# Mutating a minibinder against a putative low-complexity protein from Cyanophyceae

The target was a putative low-complexity protein from Cyanophyceae, or possibly one domain of it.

Target sequence: MGRRWDVGLVSAGLVMLLVACNSTKDLQKFQTTSRCSKCQLRGANLSGQTFTTAVLTGTDLASANLSRVVLTGADLRGVNLRNANLEGANLEGANLGEADLSGANLAGANLRQANLFKAQLPGANLAKTDLRQAVLFGTNLTDTQLAQADLVGANYSDSTQFPPGFNPVSQLMERLK

Starting binder sequence: LERRKRYLEEKIENTIRVLGQETKEYARTPESDGERKAALAELIGALKNRLKESIEELERVEALMQ

Predicted structure:
């Protein structure tokens, strides 16, 4: 009985169930503890939930629904947020250093005072995004309509990659020297 | 002047917070990753300059508010 169950028949079907259980485990871990580093949360639905000062370093959140999530002060270093929905999310003071936000929807998101050091935002939707006083040192903002964001007091450097024709001085950004 | 003071205090707090974060990342970065370590050092230096300038400006604003 047990050996025949362990051969072949526990194959692809059981592997799929174990993978689903691991993703559910990571989601439950995060929802109960606010801590899940290097977790697998791709496609997770966390919309509208509150996780202040959460720890998600290196977590895979690609294509996740994080609309209207509260992640103020969260540690999101190196997180994968490719194509994630962050519409209306509150990320004030979050650390997004080296995060991948390529193609993410940040429309209406609050990134005030967020740390985006070397973060990747190519193709991100920044319409009505609050980036006031954000740190954009070395940040990749190519293929964005960056002028649709509020950038007053946001910090940039020579290594910050702007869309063609964007003028950070005219947007009242501050150069870090 | 009261709004300017609050803005500078907030800017100082944020600068200290980010400086602390990147100083820890600098210490964690191995010497073999020299490009990342150099980028962190440049940011840390710039944040220290920003902090000094912001503190000096706050002192000027506070003097005017006496």
């Amino acid at each position: 009985m047990g050996r025949r169950w362990d051969v072949g028949l526990v194959s692809a079907g059981l592997v799929m169930l174990l993978v689903a259980c691991n993703s559910t485990k990571d989601l439950q871990k995060f929802q109960t503890t606010s801590r899940c580093s290097k977790c697998q949360l791709r496609g997770a639905n966390l919309s509208g939930q509150t996780f202040t000062t959460a720890v998600l370093t290196g977590t895979d959140l690609a294509s996740a629904n994080l609309s209207r999530v509260v992640l103020t002060g969260a540690d999101l270093r190196g997180v994968n947020l490719r194509n994630a929905n962050l519409e209306g999310a509150n990320l004030e003071g979050a650390n997004l250093g080296e995060a991948d936000l390529s193609g993410a929807n940040l429309a209406g998101a609050n990134l005030r005072q967020a740390n985006l050091f070397k973060a990747q935002l190519p193709g991100a939707n920044l319409a009505k995004t609050d980036l006031r006083q954000a740190v954009l040192f070395g940040t990749n903002l190519t293929d964005t309509q960056l002028a649709q964001a509020d950038l007053v007091g946001a910090n940039y450097s020579d290594s910050t990659q702007f869309p063609p024709g964007f003028n950070p001085v005219s947007q009242l950004m501050e150069r870090l020297k | 002047l009261e709004r300017r003071k609050r803005y500078l205090e907030e800017k100082i707090e944020n600068t200290i917070r980010v400086l602390g974060q990147e100083t820890k990342e600098y210490a964690r970065t191995p010497e073999s990753d020299g490009e990342r370590k150099a980028a962190l050092a440049e940011l840390i230096g710039a944040l220290k300059n920003r902090l000094k300038e912001s503190i000096e400006e706050l002192e000027r604003v506070e003097a005017l508010m006496q």

All structures and effects on binding described here were computed, so they are plausible estimates rather than measurements.

## L43F

Replacing L43, in the binder's second helix, with phenylalanine made predicted affinity much lower. The leucine had rested against target F117 and F137. The variant could not be placed reliably on the target, so contacts offered no explanation, and the starting design remained the parent.

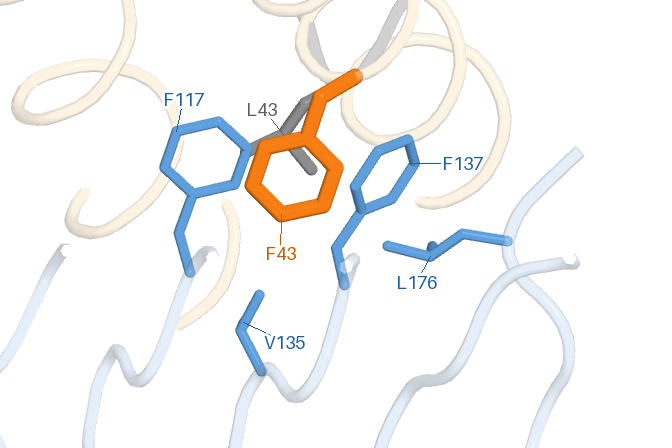
L43F overlaid on the parent's pose near target F117, V135, F137 and L176, with the old side chain gray, the new one orange and target residues blue. Each close-up shows one of several predicted models, with close polar atoms joined by dashes; the text follows the consensus of the predictions, so the two can differ.

## E22D/L43F

The double mutation E22D/L43F was strongly disfavored by the calculation. Binder E22, in the first helix, had hydrogen-bonded to target N115. The binding geometry was again uncertain, and since L43F alone had already done badly, the aspartate's share was unknown.

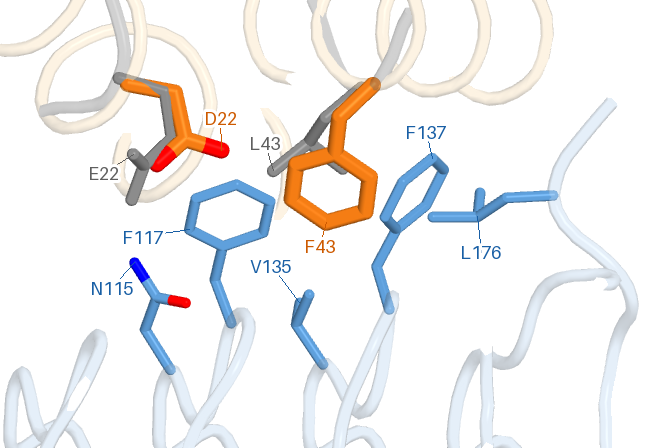
E22D/L43F overlaid on the parent's pose, with target N115, F117, V135, F137 and L176.

## R50L

Computed binding went down sharply with R50L, in the second helix. The arginine had formed a hydrogen bond to target N155 and a salt bridge to E174 while lying against L176. Leucine can supply neither polar interaction, but without a dependable pose the cause stayed unresolved.

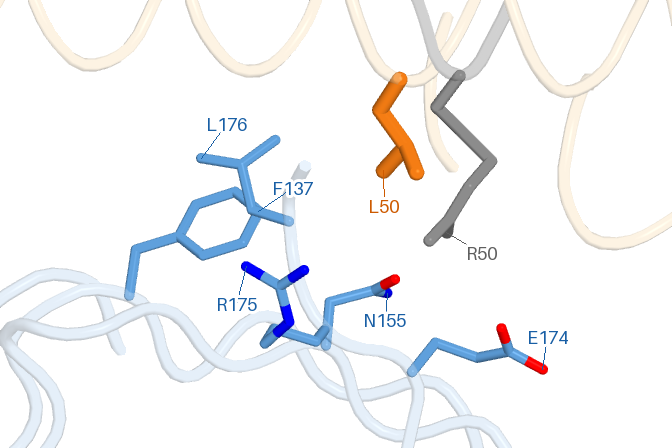
R50L beside target F137, N155, E174 and L176.

## Q21W

Predicted affinity was higher with Q21W, in the first helix. The glutamine had touched target N95 and hydrogen-bonded to N115. Tryptophan gave up that bond but lay across target A94, N95 and N115, suggesting that a broad ring covered this loop surface better, polar though it was. This variant became the parent.

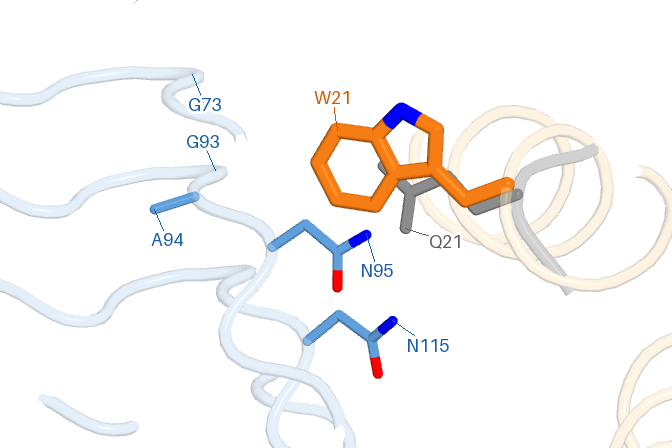
Q21W with target A94, N95 and N115.

## R36K

The calculation disfavored R36K, in the second helix. Lysine kept the arginine's packing and salt bridge with target E98 and avoided its closeness to the like-charged target R77. Those local contacts did not explain the decline, although binder E25 also stopped packing against target R77, which may have contributed.

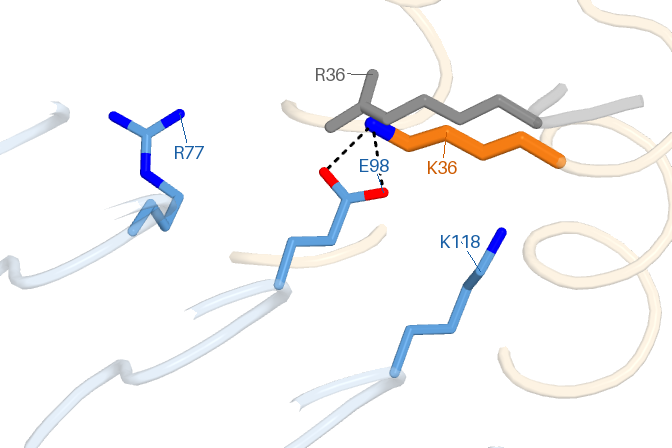
R36K among target R77, E98 and K118.

## L43F in the Q21W background

Made in the parent carrying W21, L43F sent computed binding up sharply. The ring kept the leucine's contacts with target F117 and F137 and reached V135 and L176, probably filling this hydrophobic patch more completely. Binder A46 gained contact with target F137, and binder N49 hydrogen-bonded to the backbone of target K177, while binder V18 lost touch with target V135.

Only Q21W separated this variant from the first, so the predicted effect of L43F depended on its background. Perhaps the tryptophan steadied a pose that could accommodate the larger side chain. Q21W/L43F became the parent.

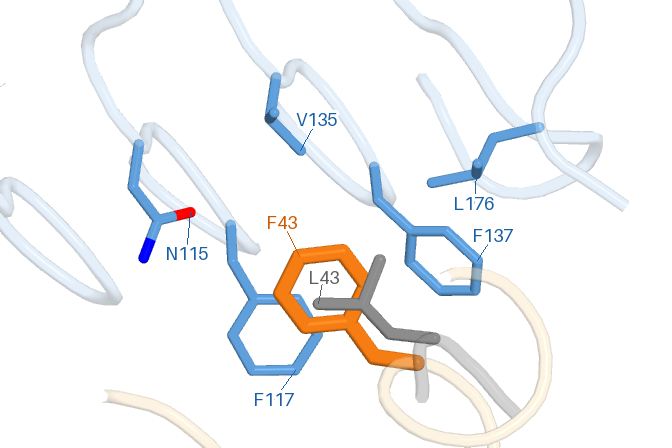
L43F with target N115, F117, V135, F137 and L176.

## A46S

A46S, in the second helix, lowered predicted affinity. Alanine had nestled against target F137, L176 and K177. Serine kept L176 and hydrogen-bonded to the K177 backbone, but lost F137, and binder N49 lost its own bond to that backbone. A hydroxyl apparently suited this largely nonpolar spot less well.

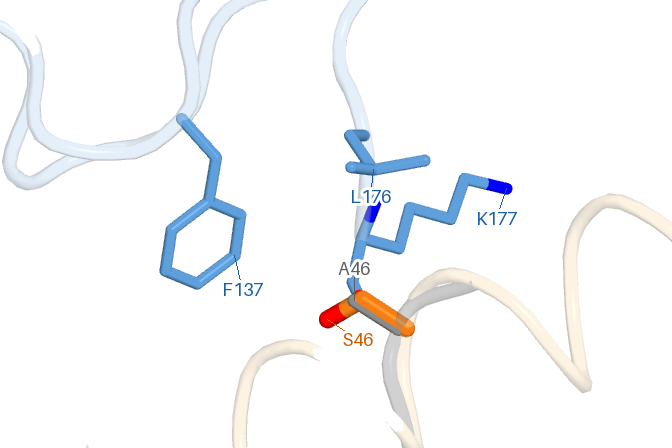
A46S beside target F137, L176 and K177.

## E22D

With E22D as the only change to the parent, computed binding went far down. Here the glutamate had both hydrogen-bonded to target N115 and formed a salt bridge with target R77. Aspartate, one methylene shorter, kept only the hydrogen bond, suggesting that the charge needed sufficient reach. Among other shifts, binder R28 came near target R77, and packing was lost between binder E25 and target R77 and between binder A46 and target F137.

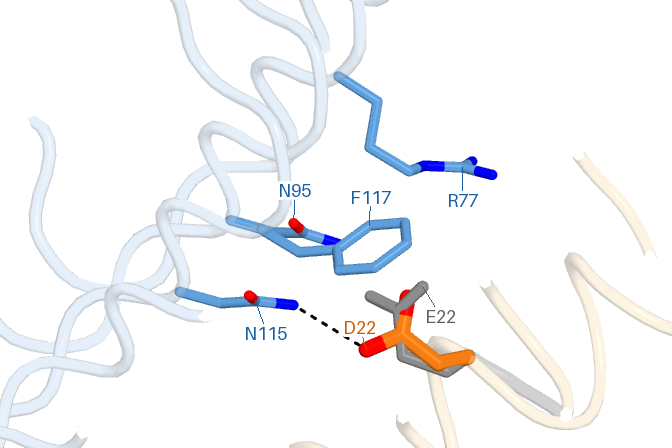
E22D with target R77, N95, N115 and F117.

## E25H

The first-helix mutation E25H was heavily disfavored by the calculation. Histidine still leaned on target R77 but lacked the glutamate's salt bridge to it. That attraction seemed to matter more than any relief from removing a negative charge near target E98.

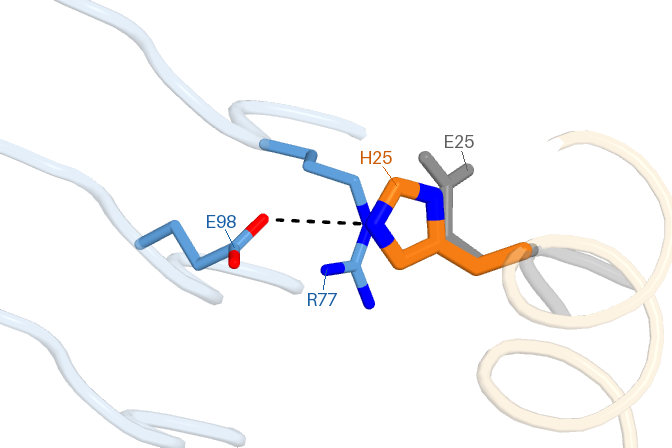
E25H near target R77 and E98.

## A46S/N49D

Predicted affinity was lower for A46S/N49D. Serine again lost target F137 while bonding to the backbone of target K177. Binder N49 had bonded to that backbone, whereas aspartate made no lasting contact with the target. Because A46S alone was also disfavored, no separate cost could be assigned to N49D.

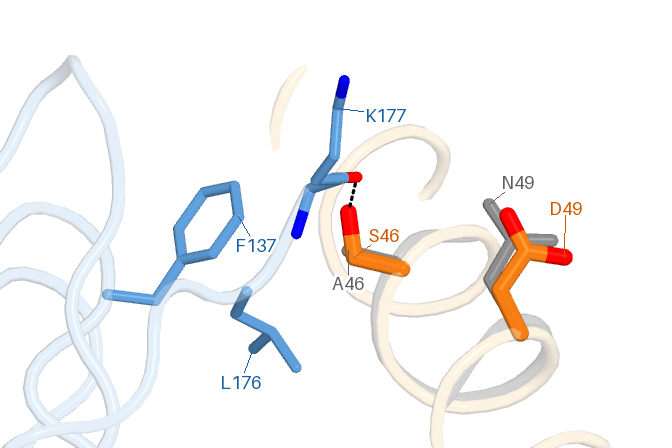
A46S/N49D with target F137, L176 and K177.

## E22N

E22N brought a large drop in computed binding. The neutral asparagine only grazed target N115 and F117, losing both the hydrogen bond to N115 and the salt bridge to target R77. Binder R28 again approached R77, and binder A46 left target F137. Together with E22D, this pointed to a need for both length and negative charge.

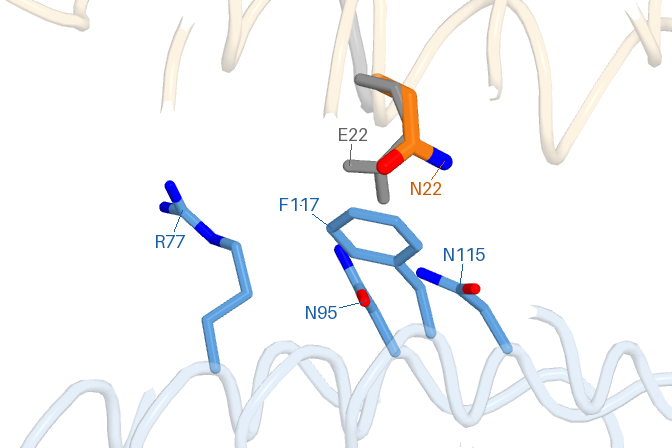
E22N with target R77, N95, N115 and F117.

## Y7D

Computed binding went down with Y7D, early in the first helix. Tyrosine had lain against target Q133 and hydrogen-bonded to target E174. Aspartate held no stable contact, probably being too short, and its charge would be a poor match for E174. The parent remained Q21W/L43F.

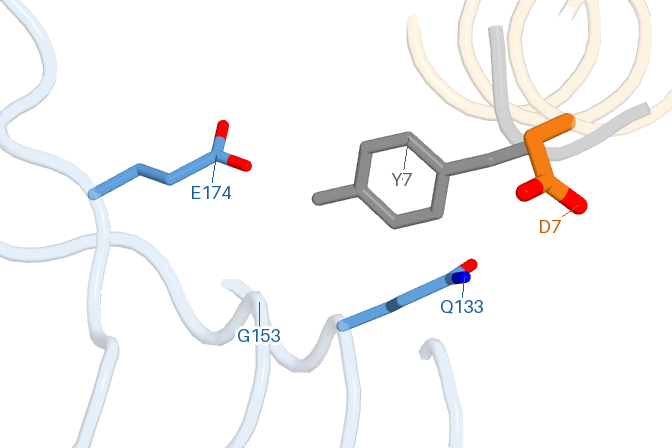
Y7D near target Q133, G153 and E174.

## V18I/R50N

The calculation favored V18I/R50N, which altered both helices. Isoleucine kept the valine's contact with target N115 and, with its extra carbon, regained target V135. Asparagine stayed against target L176 but gave up the arginine's polar bonds to target N155 and E174, while binder A46 lost contact with target K177.

Better packing at binder position 18 may have outweighed those losses, but neither mutation was tested alone. The arginine was evidently dispensable in this background, and both mutations were carried into the new parent.

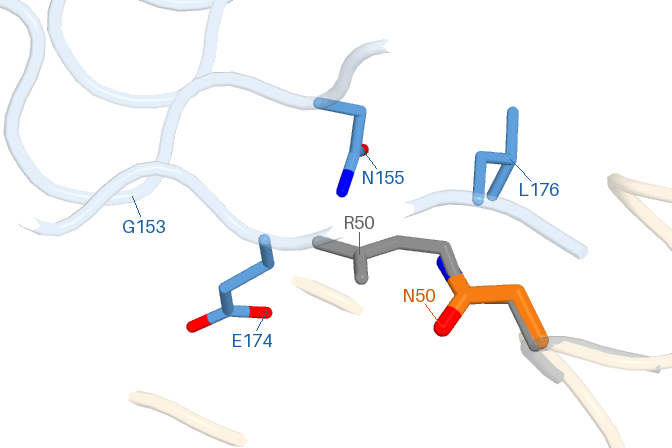
R50N with target G153, N155, E174 and L176.

## E10R/R17Q

Predicted affinity was far lower for E10R/R17Q, both in the first helix. Binder E10 had formed a salt bridge with target R112, and binder R17 had hydrogen-bonded to the backbones of target G93 and Q113. The new glutamine found no steady partner, and the new arginine sat near the like-charged target R77, suggesting a shifted pose. Binder Y7 also lost its bond to target E174. Either mutation, or both, could have been responsible.

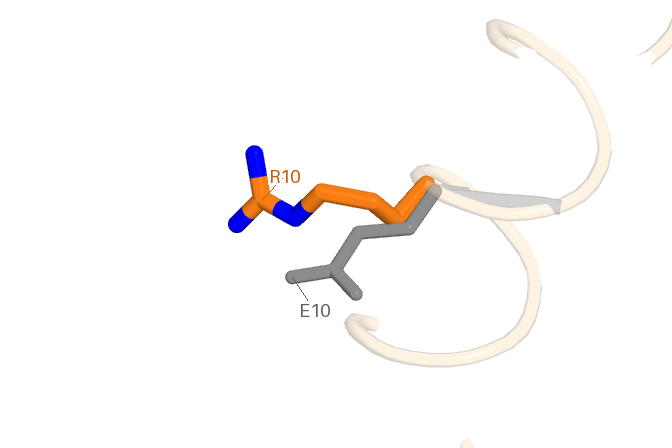
E10R with the parent overlaid on the variant's pose and no target residue near enough to draw.

## N14S

N14S, in the first helix, left computed binding essentially unchanged. Serine touched target Q113 as asparagine had, and the loss of binder R17's bond to the Q113 backbone carried no evident cost. The parent was retained.

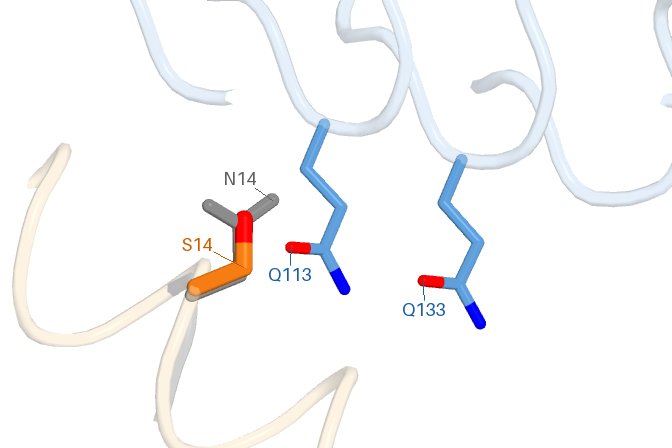
N14S beside target Q113 and Q133.

## F43L

The reversion F43L was strongly disfavored by the calculation. Leucine still met target F117 and F137 but no longer reached V135 or L176, supporting the idea that the ring's wider coverage mattered. Binder A46 lost target F137, and binder N50 replaced Y7 as a hydrogen-bond partner of target E174.

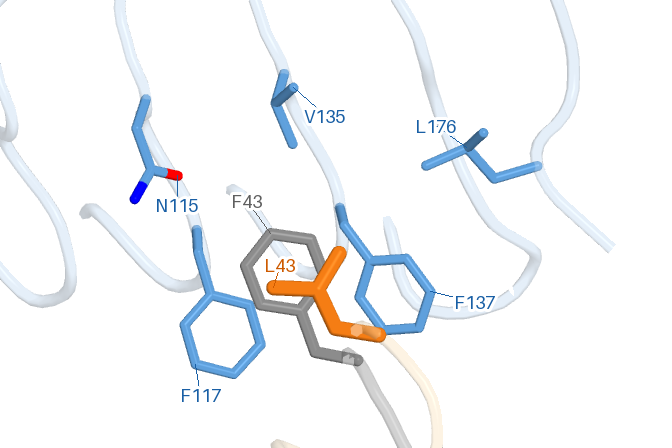
F43L with target N115, F117, V135, F137 and L176.

## V18I/Q21W/L43F/R50N and what the predictions favored

The best design carried V18I/Q21W/L43F/R50N, with a confidently modelled interface and much higher predicted affinity than the start.

Final binder sequence: LERRKRYLEEKIENTIRILGWETKEYARTPESDGERKAALAEFIGALKNNLKESIEELERVEALMQ

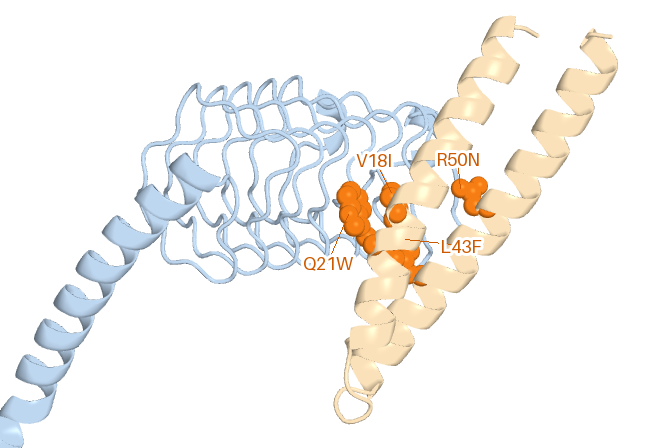
The final complex, with the target pale blue, the binder pale orange and the side chains of V18I/Q21W/L43F/R50N as orange spheres.

The predictions favored broad, nonpolar coverage of the target's loops. Binder W21 lay over target A94, N95 and N115, and binder F43 over target F117, V135, F137 and L176, although F43 was favored only with W21 present. Nearby, alanine was preferred to serine at binder position 46, and I18 and N50 were favored as a pair.

Among the binder's polar positions, the calculation preferred glutamates at 22 and 25 facing target R77, tyrosine at 7 reaching target Q133 and E174, and arginine over lysine at 36 beside target E98. Position 14 tolerated serine. The changes to avoid, by these predictions, were shortening E22, removing the charge of E22 or E25, replacing E10 and R17 together as in E10R/R17Q and, at least in the starting background, placing leucine at position 50.